# A minibinder for an RTX toxin-activating lysine-acyltransferase

The surface to be covered on this RTX toxin-activating lysine-acyltransferase from Pseudomonadota centres on an exposed strand near the N-terminus. The strand offers backbone hydrogen bonds and hydrophobic side chains, and a second strand and nearby helices extend the site. The binder has 63 residues.

Target sequence: MENTKQVKVLTALESLGSIIFLAMNSPVHRNWLISDVETNFLPALSTGQCKIYFAGPERPIAFVTWAIVDDATHSKLLEDGITPHESKWASGKNLWFIDVVAPFGDSVMVIRDMRKNYFSGQNAYSIRRNTDGSIKRFQRWFNVR

Starting binder: MRLRAPGNYRVEDLRIEPNPDGITATLRFKLRKISTGEVIDAQATRPIEDVLTSDLLVVGVQD

A model of the two together, with the target as the first chain:
Amino acid sequence: MENTKQVKVLTALESLGSIIFLAMNSPVHRNWLISDVETNFLPALSTGQCKIYFAGPERPIAFVTWAIVDDATHSKLLEDGITPHESKWASGKNLWFIDVVAPFGDSVMVIRDMRKNYFSGQNAYSIRRNTDGSIKRFQRWFNVR
Amino acid sequence: MRLRAPGNYRVEDLRIEPNPDGITATLRFKLRKISTGEVIDAQATRPIEDVLTSDLLVVGVQD
Repeated sequence: MENTKQVKVLTALESLGSIIFLAMNSPVHRNWLISDVETNFLPALSTGQCKIYFAGPERPIAFVTWAIVDDATHSKLLEDGITPHESKWASGKNLWFIDVVAPFGDSVMVIRDMRKNYFSGQNAYSIRRNTDGSIKRFQRWFNVR
Repeated sequence: MRLRAPGNYRVEDLRIEPNPDGITATLRFKLRKISTGEVIDAQATRPIEDVLTSDLLVVGVQD
């Protein structure tokens, strides 16, 4: 009978290191300013609304962040695409994948994991961005079979 | 020290046990999946210094 799982536990700085490694390998994220890291990644770390995927003990391969926001914040995201302050990341019922960073080809695995294991039965939103940071399009993810 | 988990999990019943090597400790805790109430018994080993001085994040919960 298996009673106890070994899980990976990191400090905030170790988590940030893994995330920066992934971002520097991403065509969109590698051109961010250091201040964009503060704005877009730190809220996920401070709220814990993120997951880092590893292939083996020391190799991060993907990172996902999400917010579940109130209607007002949802509307602002649809208007300007600006990542909300961390205080809004658990403010409501509208699920947004803020960043999916899977530079080695694992983005489908990440979204499938989130939809099946974390947010089953929910619709979700995300923003596809150009490399200059501008919005390319908004995406809606319907939880249909 | 604070141990956080992804927002779909709650950390409960955290115990910290120093290991015989004198330099690491084992964190033992429960992870409750908020959507189902399912509980996972979990553990991780970290340097004692990190446990005493840092906020920690569970990063790779396997379902």

All structures and binding effects here are computed predictions, with nothing measured in a laboratory.

At the start, binder D41 and Q43 pair with the backbone of target K5 and V7, while binder L57 and V59 pair with target L10 and K8. Binder R46 forms a salt bridge with target E14. Each step mutates the running best binder, and its mutations carry forward only if they improve on it.

## Step 1: A44V/V59M

Adding A44V/V59M should leave binding about the same. Binder V44 keeps target V9 but loses V7. Methionine at 59 retains the backbone bond and trades packing on target K8 and F54 for K51, apparently an even exchange.

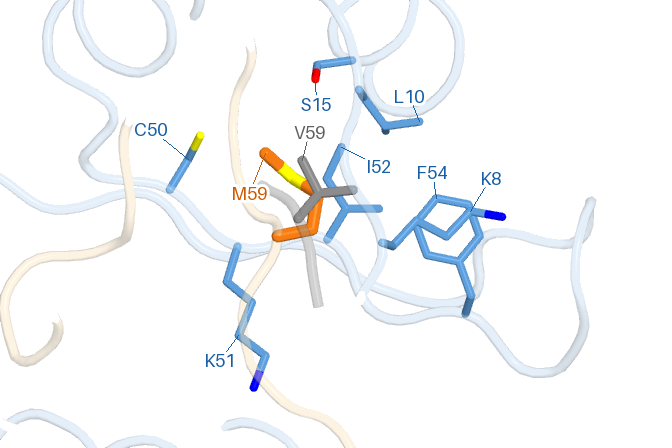
V59M near target L10, K51 and I52, with the old side chain gray, the new one orange and target residues blue. In every panel, a dashed line is a polar contact in that particular model; the text counts only contacts that most of the models share.

## Step 2: A42S/D63E

The A42S/D63E variant is predicted to perform on par with the running best. Serine rests against target V7 as alanine did. The binder's terminal acid leaves the like-charged target D113 but finds no steady partner.

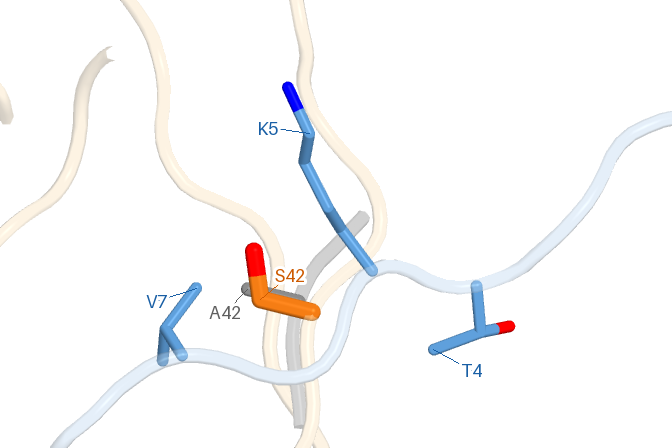
A42S beside target T4, K5 and V7.

## Step 3: R4K/I40T

Expected consequence of R4K/I40T: preserved binding. Lysine keeps arginine's hydrogen bond to the backbone of target S46, though not T47, and threonine replaces isoleucine against target K5.

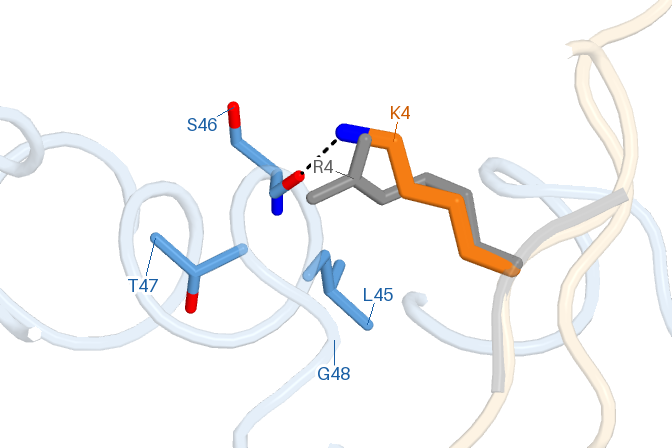
R4K beside target L45 through G48.

## Step 4: R4S/L56E

Adding R4S/L56E should make binding weaker. No reliable pose emerges, so only the old contacts offer clues. Serine may be too short to reach the backbone of target S46 and T47, while glutamate puts a charge where leucine covered target V9 and T11.

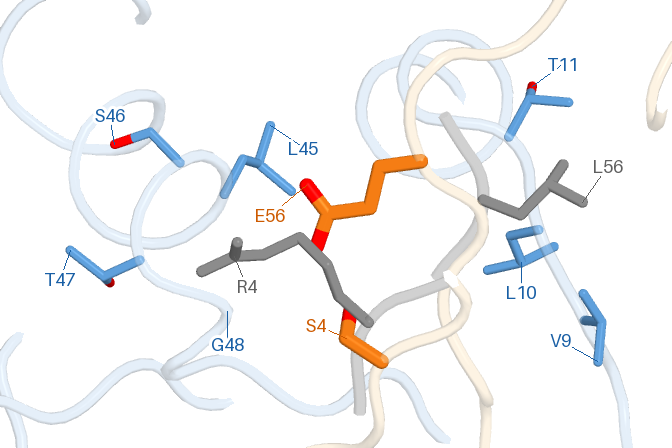
L56E and R4S with target V9, T11, S46 and T47.

## Step 5: L3M/D55N/V61A

The L3M/D55N/V61A variant is modelled as level with the running best. Binder N55 turns a glancing contact into a backbone bond with target A12, but M3 only grazes target V9, where leucine packed. Binder A61 keeps the backbone bond to target K51.

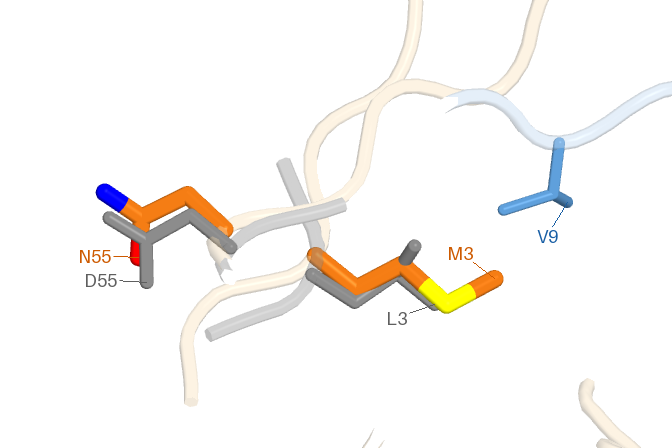
D55N and L3M with target V9.

## Step 6: P6F/I40Y

Predicted consequence of P6F/I40Y: strengthened binding. In the binder's first strand, proline touched target W66, whereas phenylalanine lies against target L45, G48 and C50. Tyrosine at 40 keeps target K5 and adds N3. Either ring may help by burying more surface. This variant replaces the starting binder as the running best.

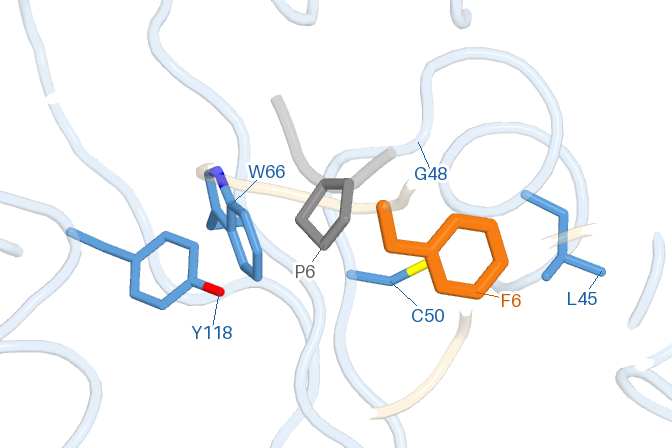
P6F among target L45, G48, C50 and W66.

## Step 7: D41N/V58F/G60V

Adding D41N/V58F/G60V should make binding much tighter. The pose shifts, and position 58 in the binder's last strand leaves target V7 to pair with the L10 backbone, setting its new ring against target A12, L45 and G48. Binder V60 keeps glycine's backbone bond to target K8 and adds packing on L10 and F54. Binder N41 pairs as aspartate did.

The added hydrophobic packing is the likeliest explanation, though no mutation is tested alone. All three carry forward.

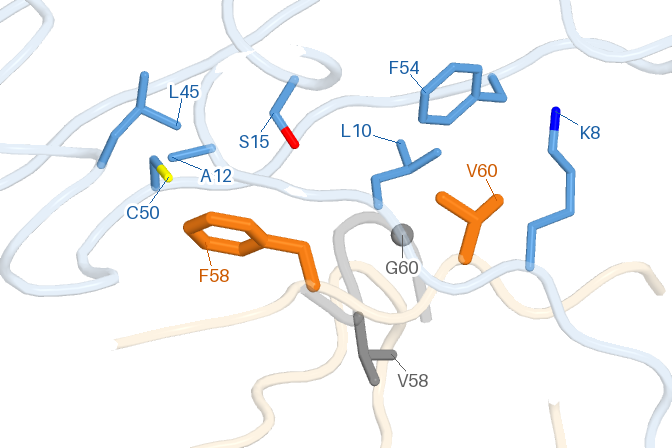
V58F and G60V with target L10, A12, L45 and F54.

## Step 8: I34M/F58L

The I34M/F58L variant is predicted to perform far worse than the running best. Leucine keeps the backbone pairing but loses the ring's contacts with target A12, L45 and G48, suggesting it underfills the site. Binder position 34 loses its faint touch on target N117, and binder N8 loses hydrogen bonds to target K51, D113 and Y118.

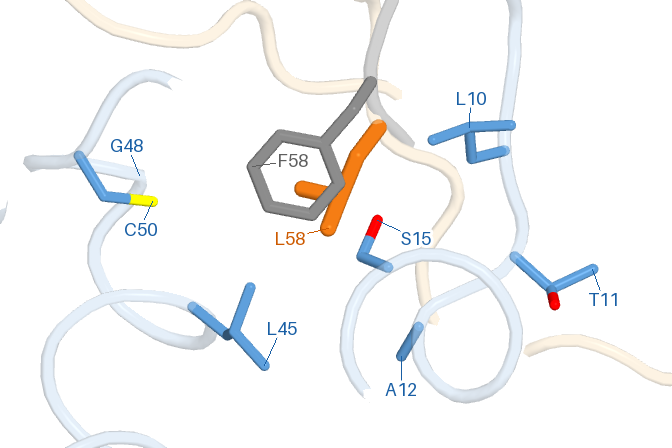
F58L near target A12, L45 and G48.

## Step 9: N41W/V59L/Q62Y

Computed consequence of N41W/V59L/Q62Y: essentially unchanged binding. Binder W41 keeps its backbone bonds, and L59 meets target V7 as valine did. Tyrosine at 62 reaches beyond target Q6 to V7, K8 and P57, so broader contact need not improve a design.

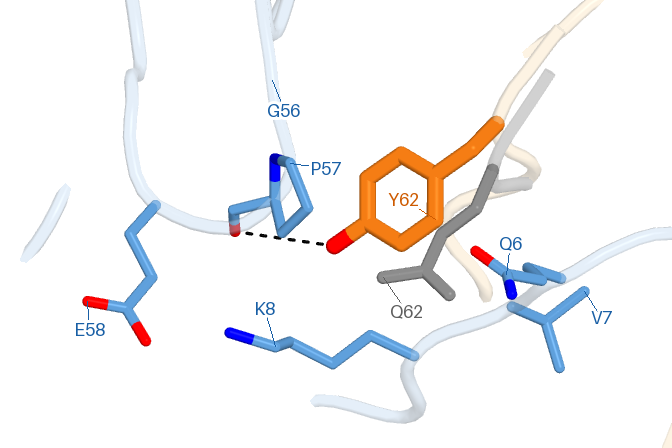
Q62Y with target Q6, V7, K8 and P57.

## Step 10: A42M/V60L

Adding A42M/V60L should make binding much weaker. Methionine adds target K5 to alanine's contact with V7. Leucine at 60 keeps target F54 but packs against K8 in place of L10, and binder N8 loses its hydrogen bonds. The compact, strand-favoring valine may fit better, though methionine could share the blame.

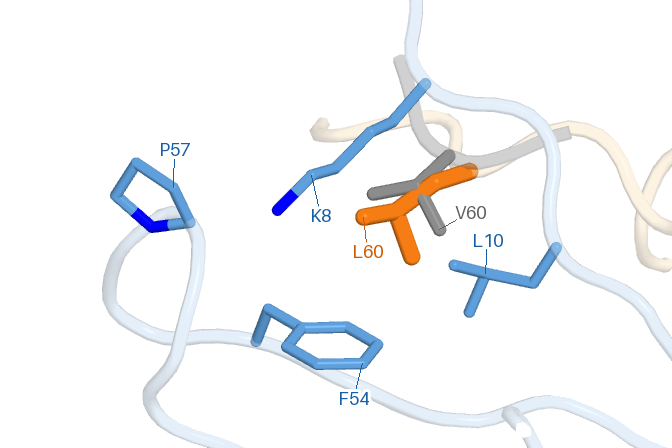
V60L among target K8, L10 and F54.

## Step 11: Y40I/V60L/Q62E

The Y40I/V60L/Q62E variant is expected to fall far below the running best. Isoleucine keeps target K5 but gives up N3 and T4, and glutamate loses the pairing with target Q6. Leucine again misses target L10 while binder N8 loses its bonds, adding to the suspicion that it fits poorly.

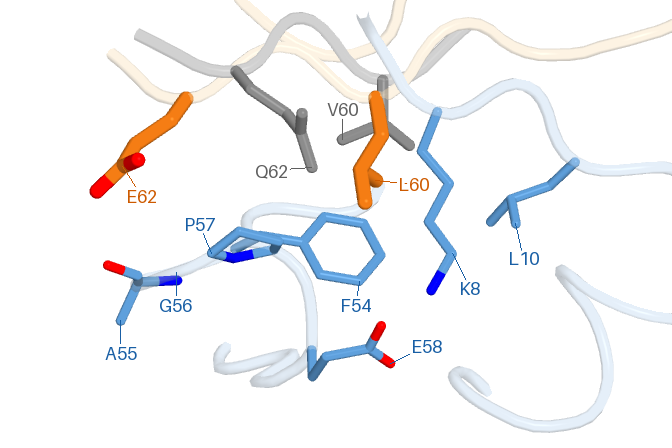
V60L and Q62E near target K8, L10, F54 and P57.

## Step 12: Y40I/F58Y

Predicted consequence of Y40I/F58Y: greatly weakened binding. Binder I40 again touches only target K5. Tyrosine at 58 exchanges target G48 for T11 and hydrogen-bonds to the L45 backbone, while binder N8 loses target K51 and D113. Accommodating the hydroxyl may cost more than its new bond returns.

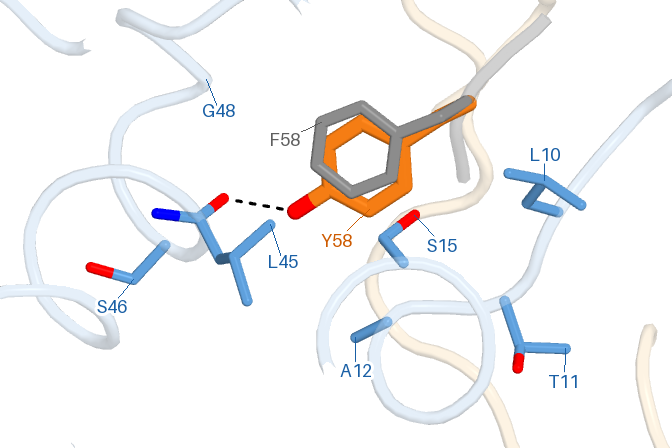
F58Y beside target T11, A12, L45 and G48.

## Step 13: F6N/R46E

Adding F6N/R46E should weaken binding sharply. Binder F6 covers target S15, C50, K51 and I52 in the running best, and asparagine retains only K51. Glutamate at 46 still touches target V9 but forfeits the bond to its backbone and the salt bridge with target E14. Both lost burial and charge reversal plausibly hurt.

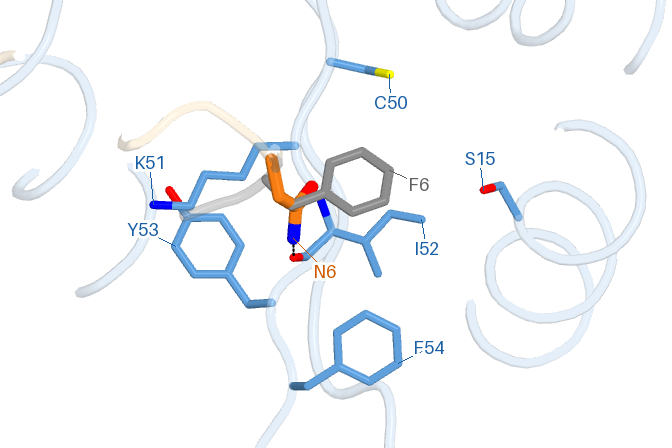
F6N with target S15, C50, K51 and I52.

## Step 14: I34F/Y40I

The I34F/Y40I variant is predicted to outperform the running best. In a binder loop where isoleucine only brushed target N117, phenylalanine packs against N117 and Y118. Binder I40 keeps just target K5, while binder F29 gains target V7 and binder Q43 gains target T4 and K5.

The new ring probably helps, although it is not tested alone. Y40I is evidently tolerable here, which points to its companions in steps 11 and 12. Both mutations carry forward.

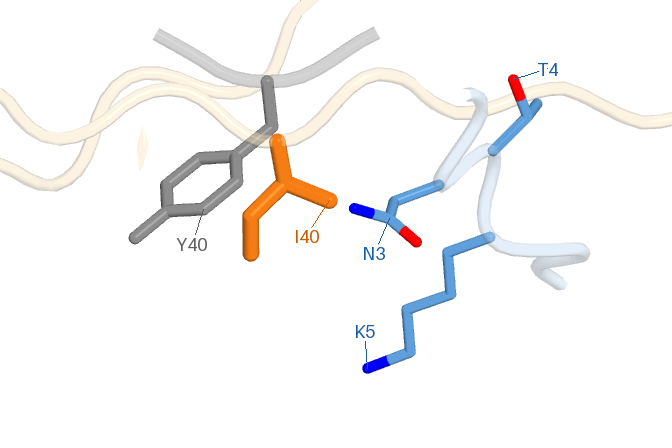
Y40I beside target N3, T4 and K5.

## Step 15: L56F/V59A

Modelled consequence of L56F/V59A: much weaker binding. Phenylalanine firms up leucine's light contact with target S46, T47 and G48, but alanine scarcely reaches target V7, and binder F6 loses target S15 and C50. The added ring may disturb nearby packing, or alanine may leave a gap.

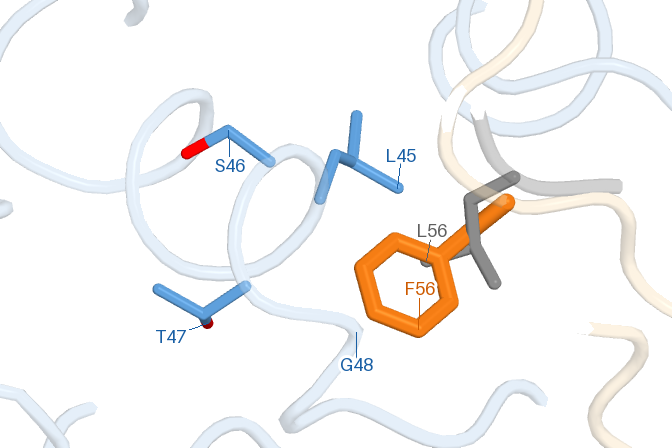
L56F against target L45 through G48.

## Step 16: F6V/F34L/V59N

Adding F6V/F34L/V59N should make binding far weaker. The binder shifts, its V6 retains only target K51, and its L34 loses target N117 and Y118. Polar asparagine at 59 gives up target V7. Several hydrophobic contacts disappear together, so their costs cannot be separated.

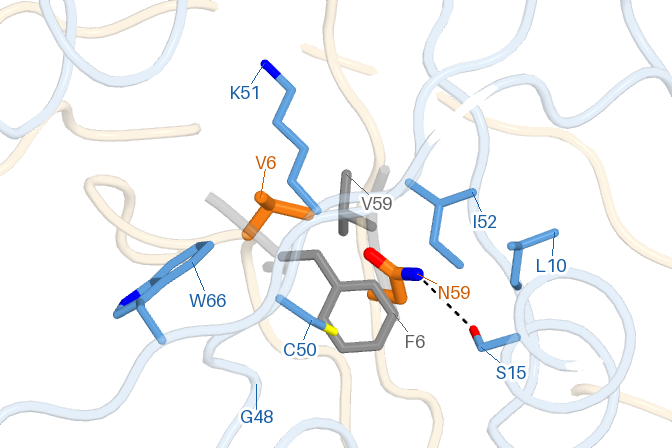
F6V and V59N near target L10, C50, K51 and I52, with the old binder laid onto the new pose.

## Step 17: A44F/F58Y

The A44F/F58Y variant is computed to perform far worse than the running best. Phenylalanine at 44 meets target V7 and V9, as alanine already did. Tyrosine again bonds to the target L45 backbone and loses G48. Its hydroxyl is a recurring suspect, though bulk at 44 may also matter.

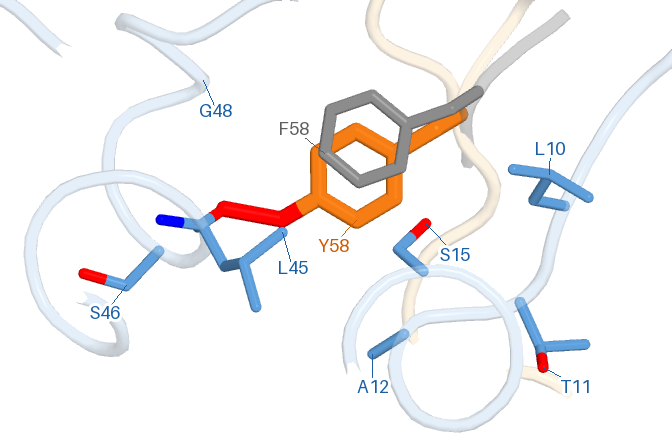
F58Y among target L10, A12, L45 and G48.

## The final design

The best design comes from step 14. It carries P6F/I34F/D41N/V58F/G60V and is predicted to bind far better than the start, with a confidently modelled interface.

Final binder: MRLRAFGNYRVEDLRIEPNPDGITATLRFKLRKFSTGEVINAQATRPIEDVLTSDLLFVVVQD

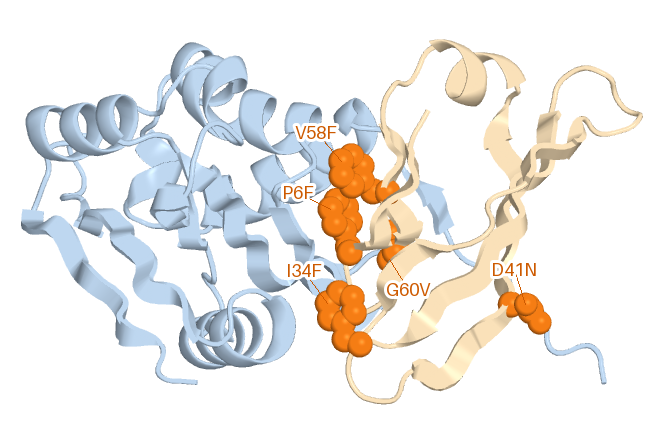
The final complex, with the target pale blue, the binder pale orange and side chains that differ from the start as orange spheres.

## What this target wants

The predictions favor backbone pairing with the target's N-terminal stretch through binder positions 41, 43, 58 and 60, surrounded by well-fitted hydrophobic side chains. They favor phenylalanine at 6 against target C50 through I52, at 58 against target A12, L45 and G48, and at 34 against target N117 and Y118. Valine suits 60, over target L10 and F54, while valine or leucine at 59 covers target V7.

Polar contacts worth keeping are binder R46 with target E14, and binder N8 with target K51, D113 and Y118. The N8 bonds break in many of the poorest variants.

Because mutations come in groups, the warnings are inferences: avoid smaller replacements for the three phenylalanines, tyrosine at 58, leucine at 60, tiny or polar residues at 59, and acids at 46 or 56.